A phenylalanine on a short helix anchored the binding site on BH3024, a protein from Halalkalibacterium halodurans. In the starting model, both chains of an antibody Fv gathered around its ring.

Target sequence: MQPFRVTLVEDEPSHATLIQYHLNQLGAEVTVHPSGSAFFQHRSQLSTCDLLIVSDQLVDLSIFSLLDIVKEQTKQPSVLILTTGRHELIESSEHNLSYLQKPFAISELRAAIDYHKPSMGVTMNV

Starting Fv: VH: QVQLVQSGAEVKKPGSSVKVSCKASGYNIADDTIHWVRQAPGQGLEWIGYIDNIIDKSEYNQKFKDKATITADESTNTAYMELSSLRSEDTAVYYCARQHLGLKYWGQGTLVTVSS VL: DIQMTQSPSTLSASVGDRVTITCSASSSIILLHWYQQKPGKAPKLLIYTNEILASGVPARFSGSGSGTEFTLTISSLQPDDFATYYCHQSFTYSATFGQGTKVEVK

A model of the two together, with the target as the first chain:
């Protein structure tokens, strides 16, 4: 039995708190980085990460540079991008990407997380 | 393999415009960011801007915001940069480059010469 | 925008010399890349993410630094290494290059 490990990179504190709260209720093990710099310093931890949730509005790290950091890892998580832009759902063949537009309902957040869970999911912590 | 092939050299008069193409092969331009960079004769590299089809976003160096327009056509796998109101100081080699662990893949460059 | 200043602008060196090029940022940055350019050719990526060698780049090249100060080192200069070198930051949605450092024959 493996925990569902999530890394959250979000520099808006109220958004980070809300998302962490709901991830914890879903039984995820959550690591939170309040900045792109903190994420970069701990990037080796991605080797044990199942889902990376990131804001595309970080003031200190562009999203395209962040995605390059993910590509550097030998084992890459799925990625959920929290965006203020309008997007159609797009998945890259190089890594599993999805988008969630801010502001979002809690049900949308949970659905986005469920999309990335392995087929077994985080069933032990319902 | 991944290759970026740019359109040929252009000679233009001041006040005109030019559109440089950058055709990608070996990958889909919708998957990554393409940057445009120029180099005036004997000068250094100067970033113009990028287009990123993953997040549907483009940004420009403030110097080029009213000069350059960067677009992409996913159906032909080609990026474009249009320069307007050309002046002699716009004479340079213009490069496209794909971001994939830094700017790893570069086009061959397109010389744009602006003279009367 | 973040200004990138390279030092020196020109460097005269002999084969076998240890060459050090610095790149200073006007404010703290996270990511820096190094490029080599020879006349008439497109730039070539040498080092990405501060210190990682690009594929096919010889081990005599190394990158280091953090914050506002970054260094490219060539441990023992070879004839193929006479070129111009650029640092490049893509820290935010804006990107900038250093002005370049030309390494030339002494």
């Amino acid at each position: 039995m493996q925990p569902f490990r999530v890394t959250l990179v979000e520099d808006e504190p109220s958004h980070a708190t809300l998302i962490q709260y709901h991830l914890n209720q879903l039984g995820a093990e959550v690591t939170v980085h309040p900045s792109g710099s903190a994420f970069f310093q701990h990037r080796s931890q991605l080797s044990t990460c199942d889902l990376l949730i990131v804001s595309d509005q970080l003031v200190d790290l562009s999203i395209f540079s962040l995605l390059d950091i993910v590509k550097e890892q030998t084992k890459q998580p799925s990625v959920l991008i929290l965006t203020t832009g309008r997007h159609e759902l797009i998945e890259s063949s190089e890594h599993n990407l999805s988008y969630l537009q801010k502001p979002f309902a809690i049900s949308e957040l949970r659905a986005a997380i469920d999309y990335h869970k392995p087929s077994m999911g985080v069933t032990m912590n319902v | 393999q991944v290759q970026l092939v740019q359109s040929g050299a252009e000679v233009k008069k001041p006040g005109s415009s030019v559109k440089v193409s950058c055709k990608a092969s070996g990958y889909n331009i919708a998957d990554d960011t393409i940057h445009w960079v120029r180099q005036a004769p004997g000068q250094g590299l100067e970033w113009i801007g990028y287009i990123d089809n993953i997040i549907d976003k483009s940004e420009y160096n403030q110097k080029f915001k009213d000069k350059a327009t960067i677009t992409a056509d996913e159906s032909t796998n080609t990026a474009y940069m249009e320069l307007s109101s050309l002046r002699s100081e716009d004479t340079a080699v213009y490069y496209c480059a794909r971001q994939h662990l830094g700017l790893k893949y570069w086009g061959q460059g397109t010389l744009v010469t602006v003279s009367s | 925008d973040i200004q990138m200043t390279q030092s020196p602008s020109t460097l005269s060196a002999s084969v076998g010399d240890r060459v050090t090029i610095t790149c200073s940022a006007s404010s703290s940055i996270i990511l820096l890349h190094w490029y080599q350019q020879k006349p008439g050719k497109a730039p070539k990526l040498l080092i990405y993410t501060n210190e990682i060698l690009a594929s096919g780049v010889p081990a005599r090249f190394s990158g280091s630094g953090s914050g506002t100060e970054f260094t490219l080192t060539i441990s023992s200069l070879q004839p193929d290494d006479f070129a111009t070198y650029y640092c490049h930051q893509s820290f935010t949605y804006s990107a900038t290059f250093g002005q370049g450092t030309k390494v030339e024959v002494k």

That residue, target F64, lay against heavy H35, Y50 and Q99 and light Y93. Nearby, the heavy chain's third CDR hydrogen-bonded to target D68, while light I30 and L31 covered a patch around target F40. Numbering is sequential along each chain, and residues not marked heavy or light are the target's. Each mutant was compared with its parent, the best design up to that point. All structures and binding outcomes here were predicted by computer, and none was measured.

## Mutant 1

The substitutions were G to R at heavy position 102, I to Y at light 30 and Y to L at light 48. The glycine backbone had hydrogen-bonded to target D68, the isoleucine had rested on S37, F40, D60 and L61, and the tyrosine on E72.

This form was predicted to grip the target far less tightly. It gave no reliable pose and was discarded. Arginine and tyrosine may both have been too bulky for established contact points, though no single substitution could be blamed.

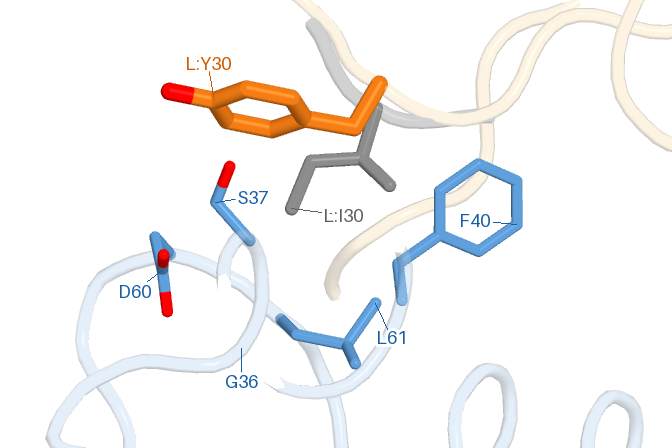
I to Y at light 30, overlaid on the parent's pose near target S37, F40, D60 and L61, with the old side chain gray, the new one orange and target residues blue. These views use one predicted model apiece and draw its polar contacts as dashes; the text follows the consensus of the predictions, so the two can differ.

## Mutant 2

Here I became V at heavy 55, and T became S at light 92. The isoleucine had leaned on target H87 and bonded to it through the backbone, while the threonine only grazed V59, S62 and F64.

As far as predicted binding went, the pair was neutral, and the parent stayed. Valine lay against target L89, and serine brushed L58 through S62. Neither lost methyl group seemed to matter much.

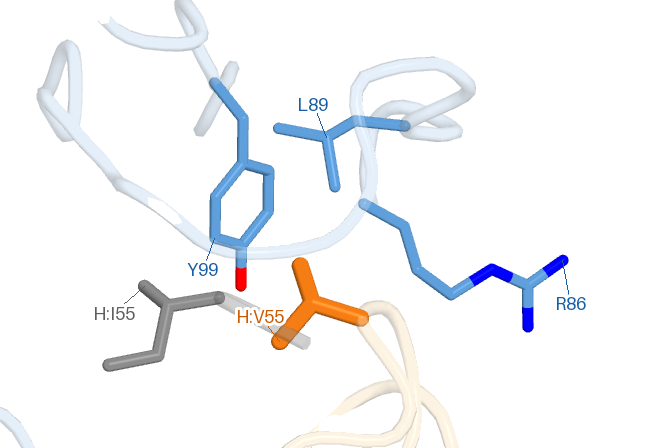
I to V at heavy 55 near target R86, L89 and Y99, with the parent overlaid on the mutant's pose.

## Mutant 3

This mutant combined G to S at heavy 102, I to V at light 30 and T to I at light 92. The parent residues had respectively bonded to target D68, covered the F40 patch and skimmed V59, S62 and F64.

Modeling suggested a large loss of affinity, with no dependable pose, so nothing was kept. Even a small side chain may have disturbed the loop at heavy 102, since glycine allows backbone angles that other residues resist.

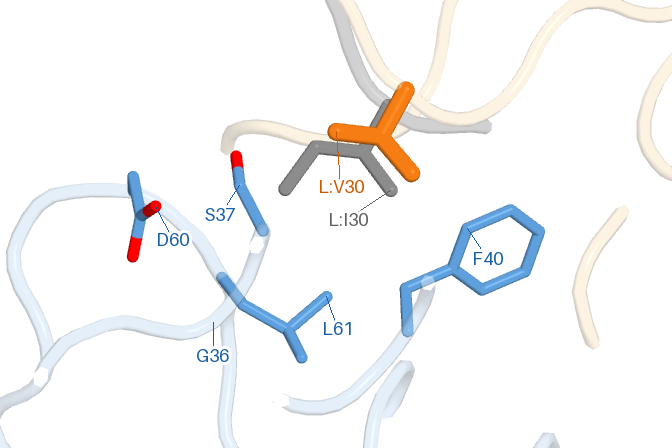
I to V at light 30 beside target G36, S37, F40, D60 and L61.

## Mutant 4

Three aromatics went in: I to Y at heavy 54, G to F at heavy 102 and N to Y at light 50. The isoleucine had contacted target H87 and Y99, the glycine had bonded to D68, and the asparagine had just reached F40.

With these included, the binder was expected to fall far short of the parent. It had no credible pose and was dropped. Crowding was plausible, but this was also another replacement of heavy G102.

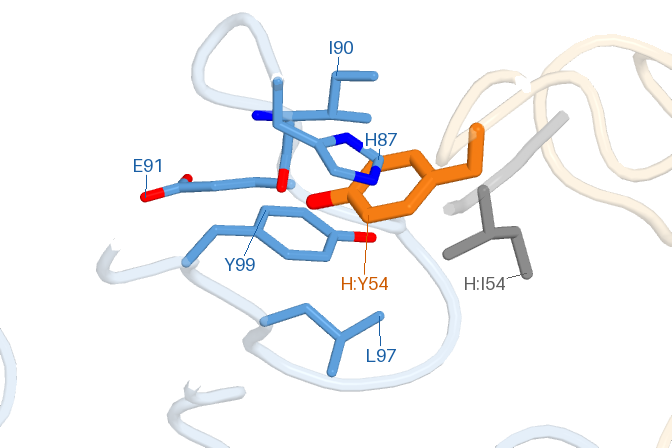
I to Y at heavy 54, overlaid on the parent's pose near target H87, I90, L97 and Y99.

## Mutant 5

Next came T to G at heavy 33 and S to R at light 90. The threonine had lightly touched target F64, and the serine had made a backbone hydrogen bond to S65.

The computed verdict was strongly unfavorable, and the parent stood. The complex could not be placed with confidence. A long, charged arginine probably had little room so near target F64, although glycine could also have loosened the first heavy CDR.

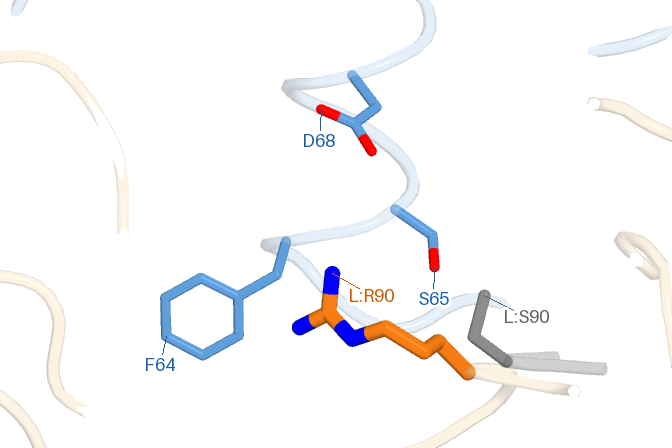
S to R at light 90 beside target F64, S65 and D68.

## Mutant 6

The changes were G to N at heavy 102, L to I at light 31 and F to M at light 91. Glycine had bonded to target D68, and leucine had nestled against F40, S65 and I69. Phenylalanine had lain on D60, sharing a backbone hydrogen bond with S62.

Together they badly hurt predicted binding, left no trustworthy pose and were rejected. Both light substitutions preserved hydrophobicity, so suspicion again fell on heavy 102, though isoleucine's different branching might also have mattered.

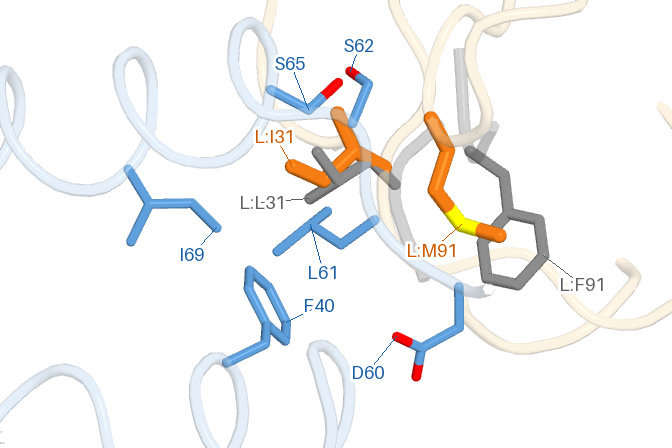
F to M at light 91 and L to I at light 31, near target F40, D60, S62, S65 and I69.

## Mutant 7

The heavy chain took I to R at position 54, H to T at 100 and L to I at 101. The isoleucine had met target H87 and Y99, and the histidine had grazed D68, K71 and E94. The leucine had pressed on K71, its backbone bonded to D68.

This form was predicted to hold the target much more weakly and was set aside. No convincing pose emerged. Arginine may have suited its largely hydrophobic surroundings poorly, or two adjacent beta-branched residues may have reshaped the loop facing D68.

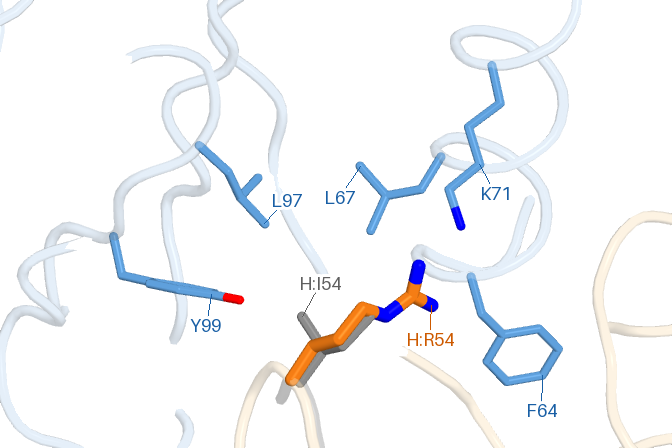
I to R at heavy 54 near target F64, L67, K71, L97 and Y99.

## Mutant 8

This mutant carried N to L at heavy 53 and I to H at heavy 54. The asparagine had no consistent target contact, while the isoleucine had a backbone bond to target H87 and rested on Y99.

For predicted binding, the pair was beneficial, and it became the parent. Histidine lay against target I90 and Y99 and hydrogen-bonded to the latter. Leucine made no steady contact, and heavy I55 no longer packed against H87. The loop seemed to have resettled toward Y99, which either substitution could have encouraged.

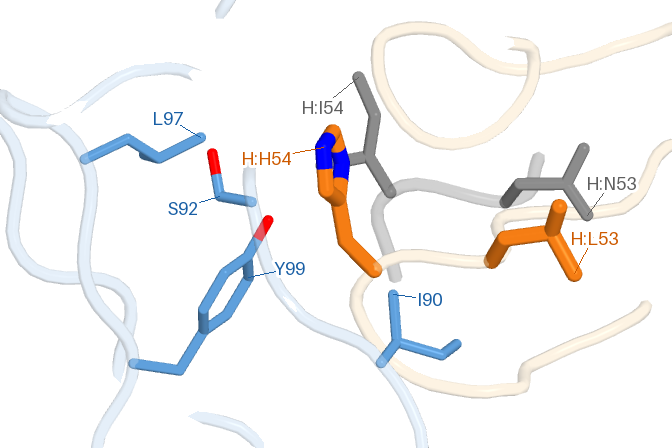
N to L at heavy 53 and I to H at heavy 54, near target I90, S92, L97 and Y99.

## Mutant 9

The substitutions were L to P at heavy 53, H to I at heavy 54 and F to T at light 91. The leucine had no steady partner, the histidine had contacted target I90 and Y99, and the phenylalanine had covered D60.

Modeling suggested that the binder gained affinity, and all three were carried forward. The restored isoleucine kept both neighbors without the hydrogen bond, so histidine was evidently dispensable. Threonine met target L61 and formed backbone hydrogen bonds with S62. Proline made no steady contact but may have stiffened its loop.

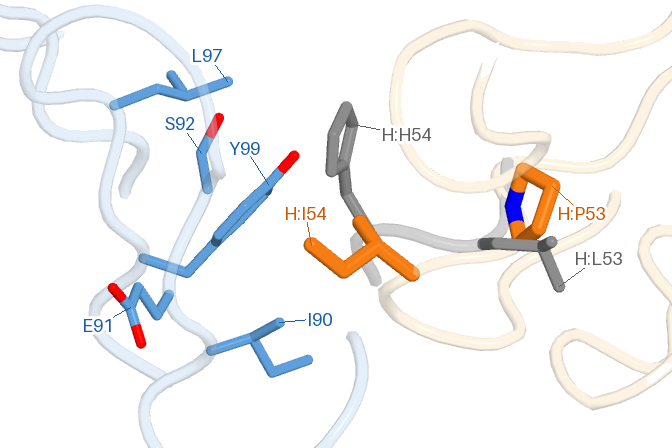
L to P at heavy 53 and H to I at heavy 54, near target I90, S92, L97 and Y99.

## Mutant 10

Here K became R at heavy 57, and E became D at light 51. The lysine had formed a salt bridge with target D56, while the glutamate had no lasting contact.

With both included, the binder was expected to outbind the parent, and it took over that role. Arginine kept the bridge, and aspartate had no steady partner. A guanidinium group can pair well with a carboxylate, but the unchanged contacts did not explain the gain.

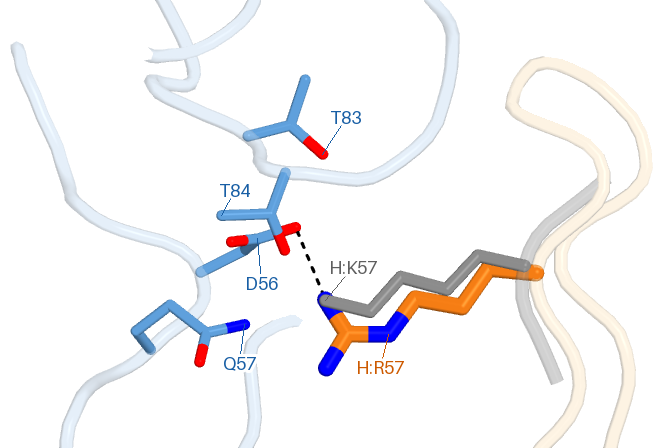
K to R at heavy 57 beside target D56, Q57, T83 and T84.

## Mutant 11

The heavy chain received T to Y at position 33, D to A at 52 and R to L at 57. Threonine had by now settled on target F64, aspartate had grazed Y99, and arginine had paired with D56.

The predicted effect was neutral, so the parent remained. Tyrosine spread across target I63, F64 and L67, alanine had no steady contact, and leucine met G85. Heavy L101 lost its packing against E72. The added hydrophobic contact may have offset the missing salt bridge.

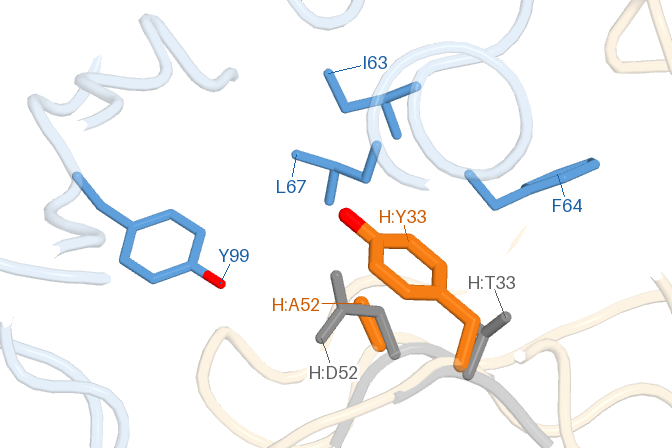
T to Y at heavy 33 and D to A at heavy 52, near target I63, F64, L67 and Y99.

## Mutant 12

This mutant paired R to E at heavy 57 with L to R at light 31. The arginine had bridged to target D56, and the leucine had sat against F40, S65 and I69.

These changes severely hurt predicted binding and were not kept. No reliable pose was found. Glutamate would have faced a like charge at D56, and arginine would have brought charge into a largely nonpolar patch. Either might have sufficed.

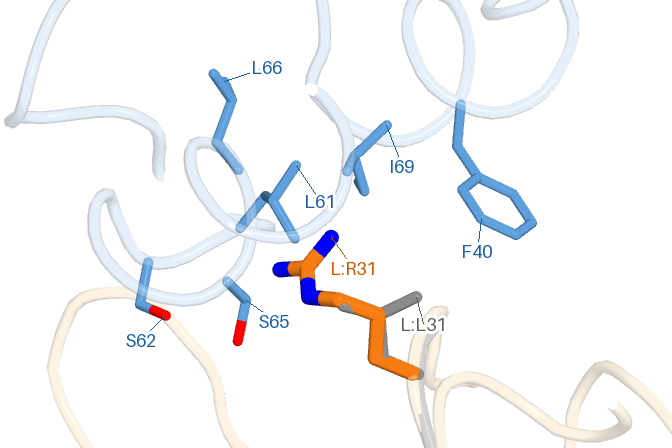
L to R at light 31, overlaid on the parent's pose near target F40, L61, S65 and I69.

## Mutant 13

The substitutions were L to H at heavy 101, G to H at heavy 102 and Y to N at light 93. Leucine had covered target D68, K71 and E72, and both heavy residues had backbone bonds to D68. Tyrosine had lain along S62, I63 and F64, hydrogen-bonding to the backbone of D56 and I63.

This form was predicted to bind far more loosely and was discarded. Heavy H102 kept the D68 bond and added one to E72, but heavy H101 only brushed D68, and light N93 had no steady contact. Heavy H100 also lost its packing on K71, as did light T49 and I52 on E72. One new hydrogen bond apparently could not repay so much lost surface.

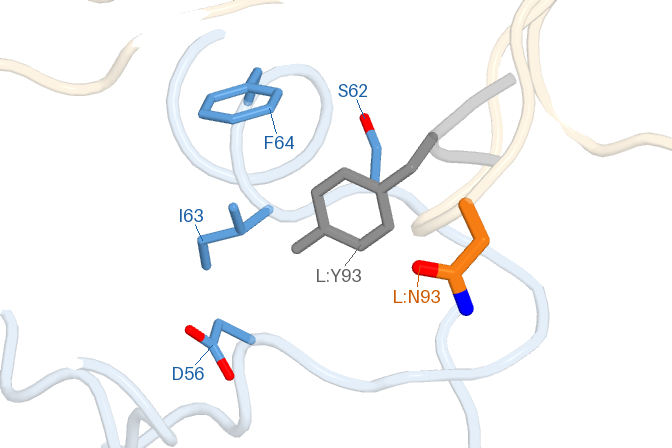
Y to N at light 93 beside target D56, S62, I63 and F64.

## Mutant 14

The heavy chain took D to Y at position 32, L to F at 101 and G to D at 102. Aspartate had formed a salt bridge with target K71, leucine had rested on D68, K71 and E72, and both leucine and glycine had backbone bonds to D68.

For predicted binding, the combination was highly detrimental, and the parent stayed. There was no dependable pose. The changes removed a charge pair and put an acid near target D68 and E72, where repulsion was likely.

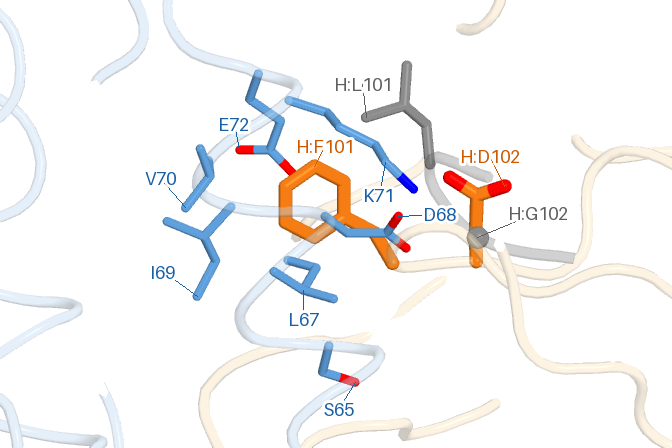
L to F at heavy 101 and G to D at heavy 102, overlaid on the parent's pose near target D68, K71 and E72.

## Mutant 15

The light chain received L to Y at position 31 and T to K at 91. The leucine had contacted target F40, S65 and I69, and the threonine had shared a backbone hydrogen bond with S62.

Modeling suggested a steep drop in affinity, and neither was retained. The Fv docked differently, with tyrosine bonded to target D11 and lying against S35, V59 and D60, while lysine just reached V59. The tyrosine may have been too large for the leucine's niche.

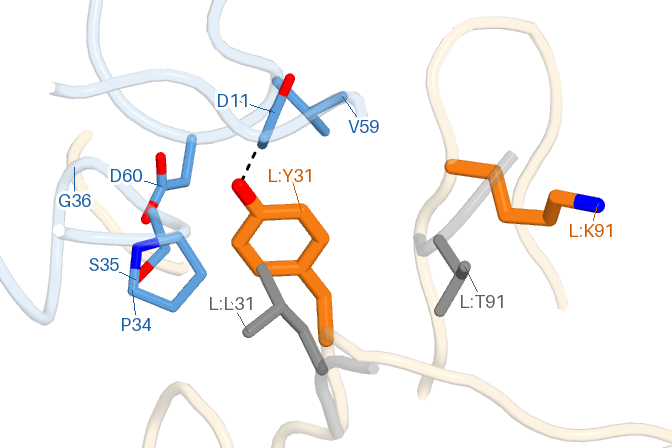
L to Y at light 31 and T to K at light 91, near target D11, S35, V59 and D60, with the parent overlaid on the mutant's pose.

## Mutant 16

The heavy substitutions were T to A at position 33, Q to N at 99 and L to F at 101. Threonine and glutamine had both touched target F64, with glutamine also hydrogen-bonding to D68. Leucine had covered D68, K71 and E72, with a backbone bond to D68.

With these included, the binder was expected to outbind the parent, and they were kept. Each new residue preserved its predecessor's contacts. Heavy D31 gained a backbone bond to target H95, and heavy I54 reached L67 and H95. Heavy I55 lost its packing on Y99, heavy H100 its packing on K71, and heavy G102 its bond to D68.

Smaller side chains around F64 may have let the heavy chain reseat. Phenylalanine at heavy 101 was tolerated here, suggesting that its companions had caused the trouble in mutant 14.

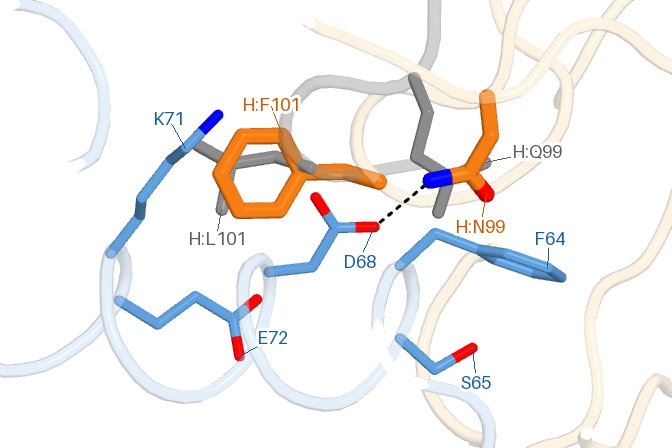
Q to N at heavy 99 and L to F at heavy 101, beside target F64, D68, K71 and E72.

## The resulting design

Mutant 16 was the best design overall, with a confidently modeled interface and far better predicted binding than the start. Its new residues were heavy A33, P53, R57, N99 and F101 and light D51 and T91.

Final Fv: VH: QVQLVQSGAEVKKPGSSVKVSCKASGYNIADDAIHWVRQAPGQGLEWIGYIDPIIDRSEYNQKFKDKATITADESTNTAYMELSSLRSEDTAVYYCARNHFGLKYWGQGTLVTVSS VL: DIQMTQSPSTLSASVGDRVTITCSASSSIILLHWYQQKPGKAPKLLIYTNDILASGVPARFSGSGSGTEFTLTISSLQPDDFATYYCHQSTTYSATFGQGTKVEVK

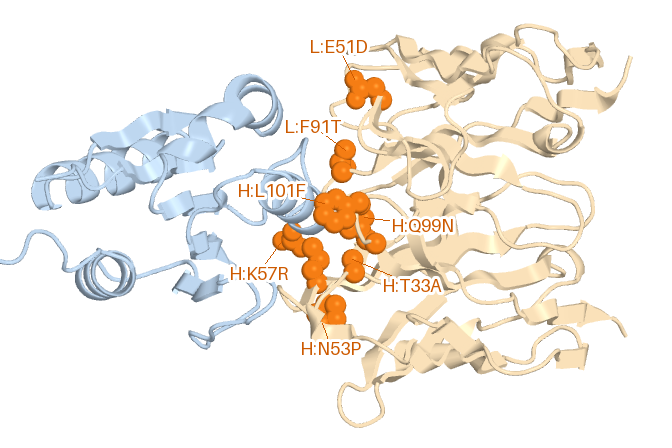
The final complex, with the target pale blue, the binder pale orange and side chains that differ from the start shown as orange spheres.

The predictions favored enclosing target F64 with the rings of heavy H35 and Y50 and compact residues at heavy 33 and 99 and light 90, although tyrosine also fitted at heavy 33. Along target D68, K71 and E72, they favored a hydrogen-bonding amide at heavy 99 and leucine or phenylalanine at heavy 101.

On the flanks, the favored design put aliphatic side chains at light 30 and 31 against target F40 and L61, and isoleucine at heavy 54 against L67, H95 and Y99. Heavy R57 and R98 supplied positive partners for target D56 and E94.

The predictions argued against bulk or charge at light 31, arginine at light 90, acids facing target D56 or D68, and giving up the ring at light 93. Most consistently, they favored keeping glycine at heavy 102, since every mutant that replaced it fared far worse. Because no substitution was tested alone, these preferences remained inferences from combinations.